# Shaping a minibinder against a bacterial YqgF/RNase H-like domain-containing protein

Target sequence: MDYAGDSLMVPGFVLAVDPGTSKMGWALVDSLGKAHAQGIIRMDGWTGELGRTLAGREIAVVVIGNGTNRSNMEEELSRLLPETTLAVVDEKESTVEAWQLKRREEAGGNPFRQFTFMLGQMFSPVPVDDYAARVLAERFLKKRDAGRIEDRRQ

Starting binder: SLEEAIRRYVDVQGGSEEARRALRRILERLARLARSEDFSEEEFERFLEEAHRELRRGKREGAMEFEPENFNPELLDELMERMEREAR

Predicted complex (target, then binder):
């Protein structure tokens, strides 16, 4: 459809995962950065549930944060998606960015709704692991695009 | 008045006088920003981050109680509606 950047368009999704203690966030993001699906899965039996979620979808790359639980999850992800490249992304402050992303998405540009969202999160905090996964995907795509620009300079 | 509405909302919150004073300052600042036609998205994001950080610090230190029984969403909604009306 759009020939500009045809060699930069990767068929399939970025699968980003943000592992936690009791649950993990996941997001499916296309090569342009649009989130097509996201969710939070309990760590109990996560490989089966994620596998069902991914069925029939092409995964071009798996992105995981550089946190402490990474190596165990990398092994299980490699078993689940043996043909798919696994990339590690810096997760520093990803929870803060996830909160900001969720707030802007739900409250839009209305300052009173944004302030009310902030207070509500403090009174009844909800998990943002799926939005944290989206942040990781965005960081991967941003790093990929920066590498393409640098390669062209050489 | 808007000042009285802010004071009333703050007074029903638990925690220390210092924490309630901080919440009052934050709400008064929100009211001033809402009345300004010149605030930028960047200034508002900075305001929200500063307010969040200040209130969260108070909660961690036990200076402010953000428990469901202390939170009053109906009063908050009323206060936000009043701020929105007075912003125009």
């Amino acid at each position: 459809m759009d020939y500009a950047g045809d060699s930069l368009m990767v068929p399939g999704f970025v699968l980003a995962v943000d592992p936690g203690t009791s649950k993990m966030g996941w997001a499916l993001v296309d090569s342009l950065g649009k989130a097509h699906a996201q969710g939070i899965i309990r760590m109990d039996g996560w490989t089966g549930e994620l596998g069902r979620t991914l069925a029939g979808r092409e995964i071009a790359v798996v992105v995981i944060g550089n946190g402490t639980n990474r190596s165990n999850m990398e092994e299980e992800l490699s078993r689940l998606l043996p043909e798919t490249t696994l990339a590690v992304v810096d997760e520093k402050e990803s929870t803060v960015e996830a909160w900001q992303l969720k707030r802007r998405e739900e409250a839009g540009g209305n300052p009173f709704r944004q302030f009310t969202f902030m207070l509500g999160q403090m009174f009844s905090p909800v998990p943002v692991d799926d939005y944290a996964a989206r942040v990781l995907a965005e960081r991967f795509l941003k790093k990929r695009d920066a590498g393409r620009i640098e390669d062209r300079r050489q | 008045s808007l000042e009285e509405a802010i004071r009333r909302y703050v007074d029903v919150q638990g925690g220390s006088e210092e924490a309630r004073r901080a919440l009052r300052r934050i709400l008064e600042r929100l009211a001033r920003l809402a009345r300004s036609e010149d605030f930028s998205e960047e200034e508002f994001e900075r305001f929200l981050e500063e307010a969040h950080r200040e209130l969260r610090r108070g909660k961690r230190e036990g200076a402010m109680e953000f428990e469901p029984e202390n939170f009053n969403p109906e009063l908050l909604d009323e206060l936000m509606e009043r701020m929105e009306r007075e912003a125009r």

The site is mostly helical. A hydrophobic stretch of the target runs from P111 and F112 through F115, M118 and L119 to M122 and F123, beside the positively charged R103 and R104. The binder meets it with helices 2, 3 and 4 and a loop. The binder has 88 residues, so every higher number below belongs to the target.

All structures and outcomes here are computed rather than measured, and real binding may differ. Each variant is compared with its parent, the best design so far.

## 1. Q13→K/F47→V

Q: What happens when Q13→K/F47→V adds a charge and removes a ring?

A: Predicted affinity falls sharply. In the parent, F47 rests against target F115, while Q13 only grazes F123. The variant cannot be placed reliably, so the lost aromatic packing is a likely cause but an unproven one.

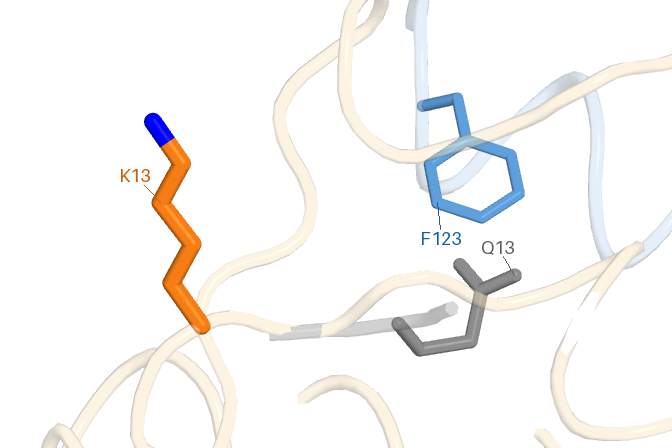
Q13→K laid onto the parent's pose near target F123, with the old side chain gray, the new one orange and the target blue. Dashes in these pictures mark polar contacts in a single prediction; a bond that most other predictions lack is treated as absent in the text.

## 2. L30→K/A87→T

Q: How do the more polar side chains of L30→K/A87→T fare?

A: The variant scores below the parent, and its binding geometry is uncertain. L30 had covered target F115, whereas A87 hardly reached F112. Burying lysine's charge in that hydrophobic patch is plausibly the greater cost.

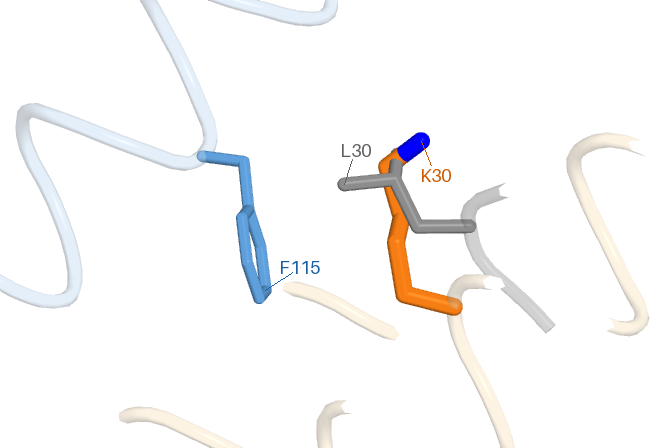
L30→K beside target F115.

## 3. L27→F/E45→K

Q: What follows from a new ring and a reversed charge, L27→F/E45→K?

A: A predicted loss, with no dependable model of the complex. The parent's L27 touches target F115, and E45 forms salt bridges with R103 and R104. Lysine would be expected to turn that attraction into repulsion.

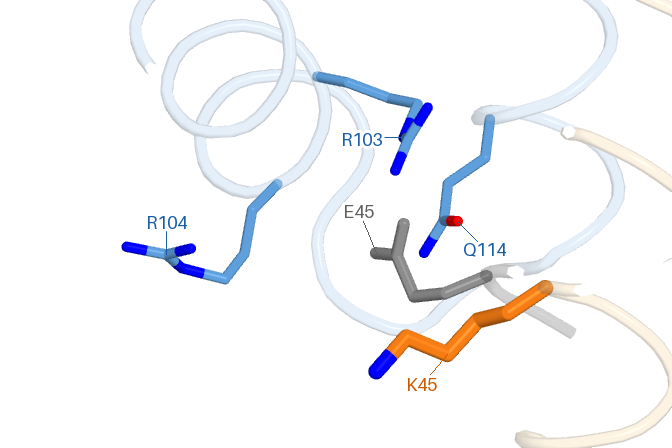
E45→K with target R103, R104 and Q114.

## 4. A34→E/E45→L

Q: And if one glutamate appears as another disappears, in A34→E/E45→L?

A: This underperforms in silico, again without a trustworthy pose. Leucine cannot pair with the target's arginines, and glutamate puts a charge where A34 met target F112. Either could be responsible.

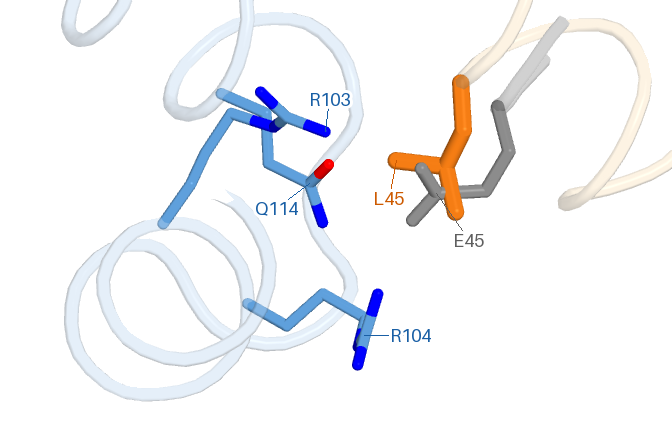
E45→L with target R103, R104 and Q114.

## 5. L48→T/F71→I

Q: What do the smaller, branched side chains of L48→T/F71→I do?

A: Predicted affinity is lower. L48 had lain against target R103, Q114 and F115, and loop residue F71 against F123. Both replacements probably cover less surface, although the variant's placement is too uncertain to tell.

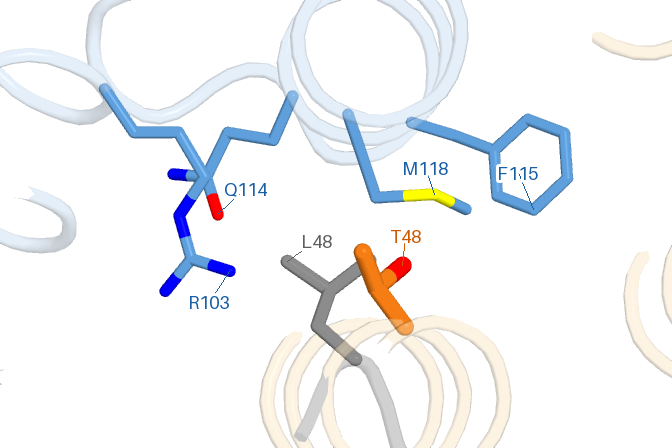
L48→T among target R103, Q114, F115 and M118.

## 6. L30→F/R56→M

Q: How does the interface respond to L30→F/R56→M?

A: With a predicted gain, making this the new parent. F30 keeps leucine's contact with target F115 and also reaches P111 and F112. M56 settles against M122, which arginine only brushed, and L48 picks up M118. Both substitutions add nonpolar contact, so neither can take sole credit.

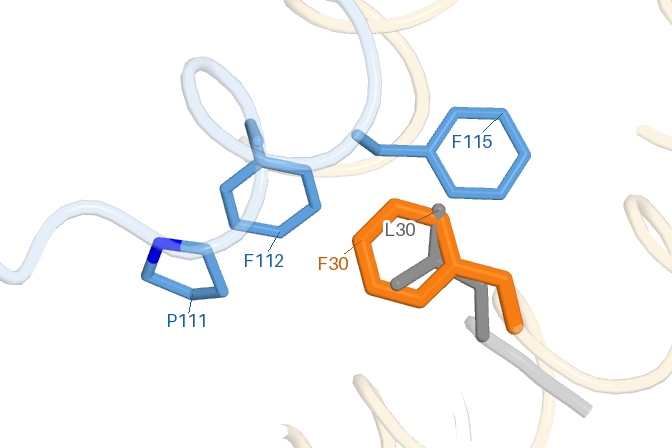
L30→F with target P111, F112 and F115.

## 7. H52→S/E84→S

Q: What comes of placing serines in helices 3 and 4, H52→S/E84→S?

A: Predicted affinity is about the same, and the parent stays. S52 still touches target M118, and S84 still touches F112. Apparently the small serines can supply much of what histidine and glutamate offered.

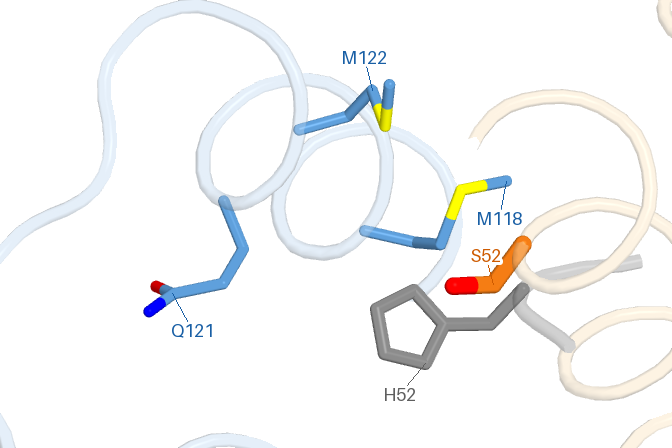
H52→S near target M118, Q121 and M122.

## 8. F44→H/M56→T

Q: What if helix 3 becomes more polar through F44→H/M56→T?

A: The variant scores level with the parent and is not kept. H44 retains the packing against target P111 and Q114, adding hydrogen bonds to Q114 and the backbone of P111. T56, however, largely loses M122. The effects may cancel, or both may be small.

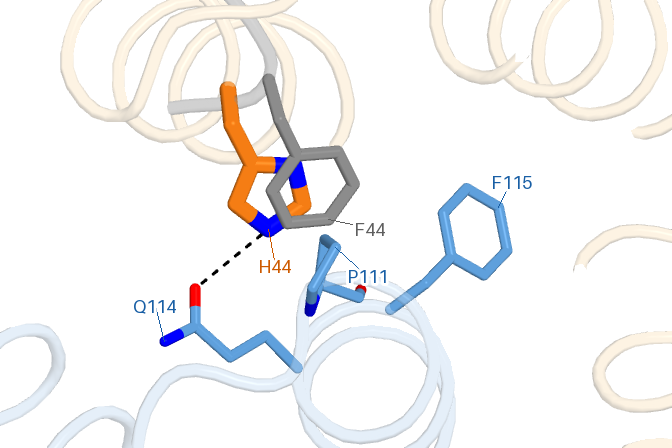
F44→H with target P111, Q114 and F115.

## 9. A51→L/F71→H

Q: Where does A51→L/F71→H leave the design?

A: Essentially unchanged in silico, so the parent stands. A51 scarcely met target M118, whereas L51 reaches F115. H71 holds F123 but gives up phenylalanine's contacts with L119 and G120. Elsewhere, E84 gains a hydrogen bond to N110 while L23, F30 and M56 lose some packing, suggesting an even trade.

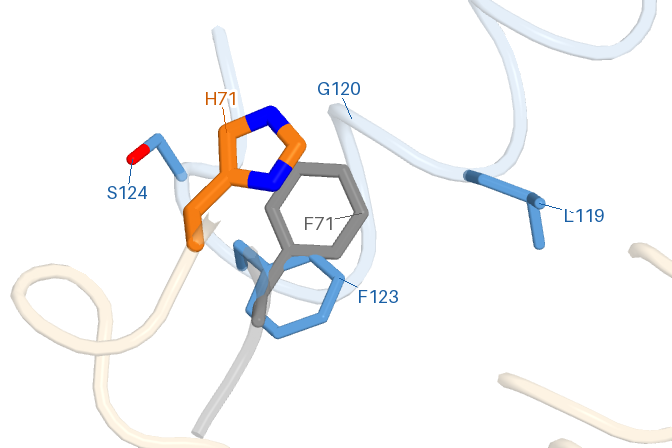
F71→H with target L119, G120, F123 and S124.

## 10. F30→T/D77→Q

Q: What is the effect of F30→T/D77→Q, in helices 2 and 4?

A: A large predicted loss. Where F30 spanned target P111, F112 and F115, threonine only skims F115. Position 77, already marginal at T116, makes no lasting contact. The E45–R103 salt bridge, F47–F115 packing and E49–Q100 hydrogen bond also vanish, so a polar residue at 30 may unsettle the wider interface.

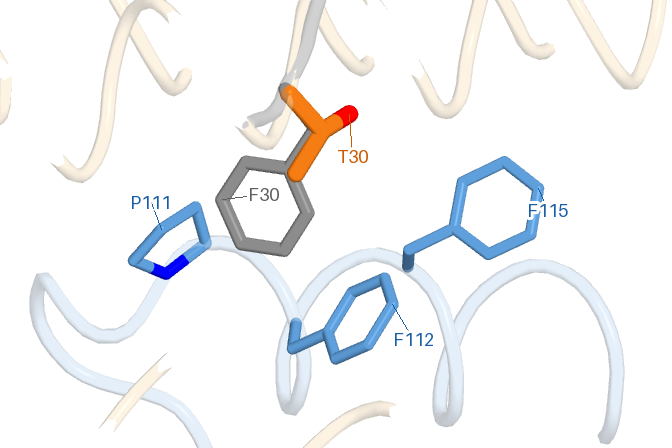
F30→T near target P111, F112 and F115, with the parent laid onto the new pose.

## 11. F47→R/H52→W

Q: Helix 3 receives arginine and tryptophan in F47→R/H52→W: what results?

A: Predicted affinity falls. W52 extends beyond target M118 to W99 and Q121, but R47 lets go of F115. F30 also loses P111 and F112 as nearby binder contacts rearrange. As in variant 1, removing F47 is the likelier cause.

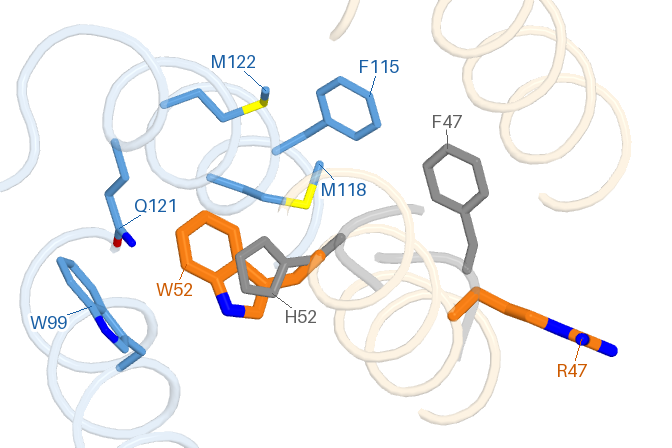
F47→R/H52→W with target W99, F115, M118, Q121 and M122.

## 12. L27→F/H52→Y

Q: How does the aromatic pair L27→F/H52→Y compare?

A: It outperforms the parent in silico and replaces it. F27 adds target L119 to its F115 contact, and Y52 extends from M118 to Q121 and M122. L23 shifts from L119 to F123, and K59 packs against M122. Since F27 is acceptable here, the loss in variant 3 more probably came from E45→K.

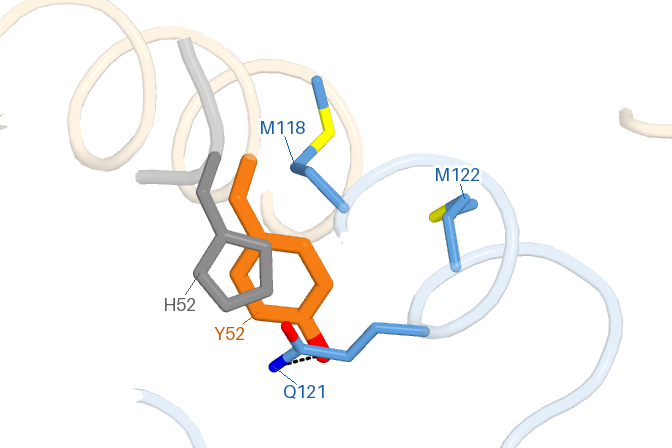
H52→Y with target M118, Q121 and M122.

## 13. Y52→R/L76→A

Q: What should we expect from Y52→R/L76→A?

A: It scores below the parent. Tyrosine's packing on target M118, Q121 and M122 gives way to glancing contacts with V96 and M118. Alanine loses the hold that L76 had on T116 and L119. Thinner packing at either position could explain the result.

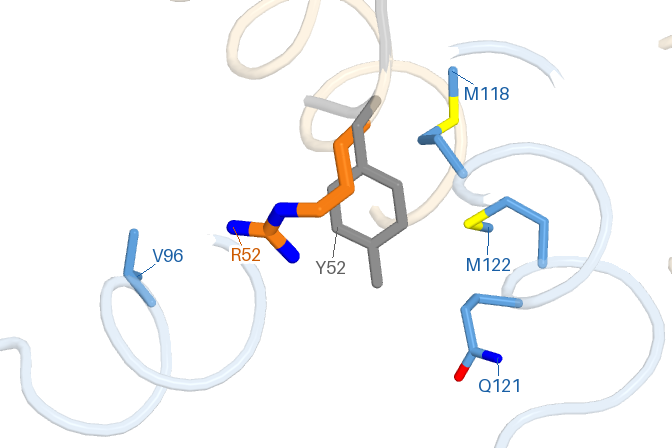
Y52→R near target V96, M118, Q121 and M122.

## 14. A34→M/F71→Y

Q: What do a longer side chain and an added hydroxyl, A34→M/F71→Y, bring?

A: Predicted affinity rises, and both substitutions carry forward. M34 keeps target F112 and adds P111, as suits a flexible, nonpolar side chain. Y71 touches L119, G120, F123 and S124, just as F71 did. The contacts point toward methionine, but no variant isolates it.

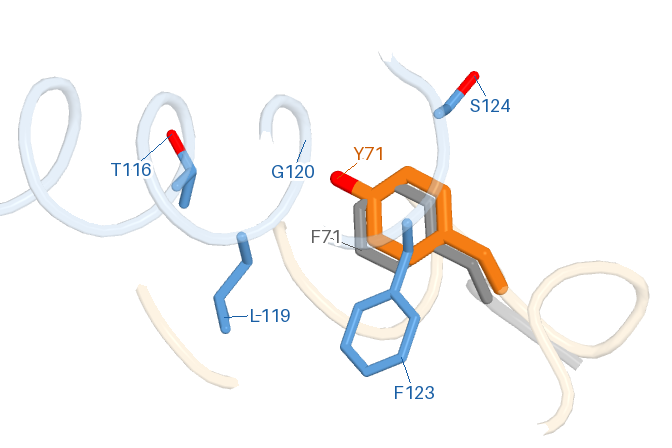
F71→Y with target T116, L119, G120, F123 and S124.

## 15. Y52→T/M83→F

Q: What if helix 3 loses a ring and helix 4 acquires one, Y52→T/M83→F?

A: Predicted affinity holds steady, and the parent is retained. T52 trades tyrosine's packing for faint contact with target W99, Q100 and M118, while F83 meets F112 as methionine did. New contacts elsewhere, including F39 with P111 and E45 with R104, may compensate.

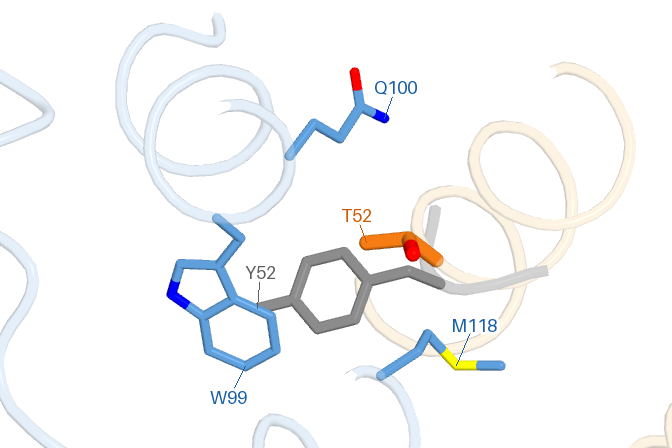
Y52→T near target W99, Q100 and M118, with the parent laid onto the new pose.

## 16. F30→A/Y52→F

Q: What happens when F30→A/Y52→F removes a ring and a hydroxyl?

A: The variant scores above the parent and takes its place. A30 keeps only target F115, but M34 now reaches F115 too, and F39 meets P111. F52 retains M118, Q121 and M122 and adds W99. Although F44, L48 and Y71 lose some contact, the broader reach at 52 may help, and M34 may have made a large residue at 30 unnecessary.

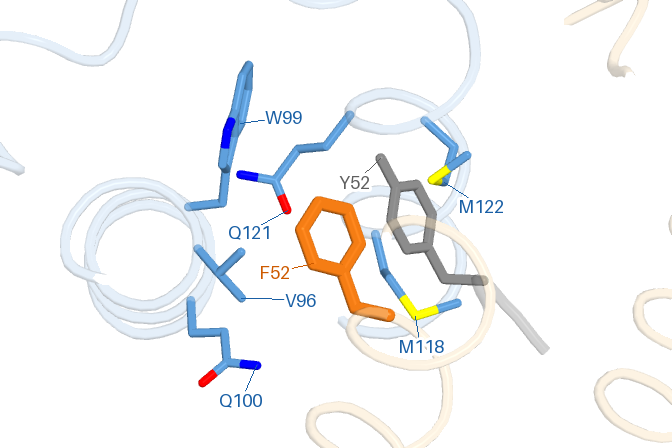
Y52→F with target V96, W99, Q100, M118, Q121 and M122.

## 17. A30→E/F39→Y

Q: How does the design take an added charge and hydroxyl, A30→E/F39→Y?

A: Predicted affinity is far lower, so the parent remains. E30 still touches target F115, but Y39 nearly leaves P111. M34 loses F115, while target R104 loses its packing with E45 and its salt bridge with E49. A carboxylate in this hydrophobic patch is probably costly, echoing lysine and threonine at 30.

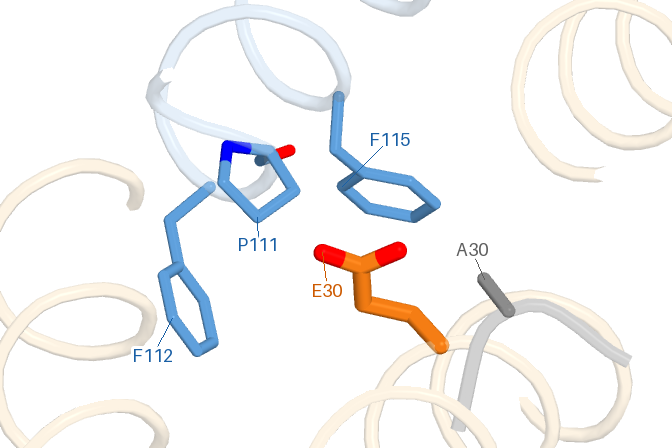
A30→E with target P111, F112 and F115.

## The resulting design

Variant 16 is the best overall, with predicted affinity far above the starting binder's and a confidently modelled interface. Relative to the start, it carries L27→F/L30→A/A34→M/H52→F/R56→M/F71→Y.

Final binder: SLEEAIRRYVDVQGGSEEARRALRRIFERAARLMRSEDFSEEEFERFLEEAFRELMRGKREGAMEFEPENYNPELLDELMERMEREAR

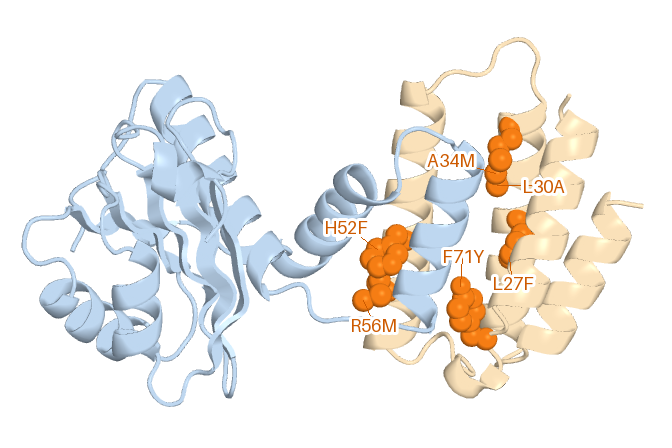
The whole final complex, with the target pale blue, the binder pale orange and side chains that differ from the start as orange spheres.

## What this target wants

The predictions favor nonpolar cover for target F112 and F115, supplied by binder positions including 27, 30, 34, 47 and 48. At 30, chemistry seems to matter more than size: leucine, phenylalanine and alanine each serve in a parent, whereas lysine, threonine and glutamate each accompany a predicted loss.

Along target M118 to F123, the favored designs have phenylalanine or tyrosine at binder positions 52 and 71, methionine at 56 and leucine at 76. Position 52 is fairly forgiving, since variants with serine or threonine there hold level. Beside this hydrophobic surface, the predictions favor acidic partners for target R103 and R104, especially E45.

Because the substitutions come in pairs, these single-position preferences are inferences. Together they advise against polar or charged residues at 30, a negative charge at 34, replacing E45 or F47, and shrinking L48 or L76.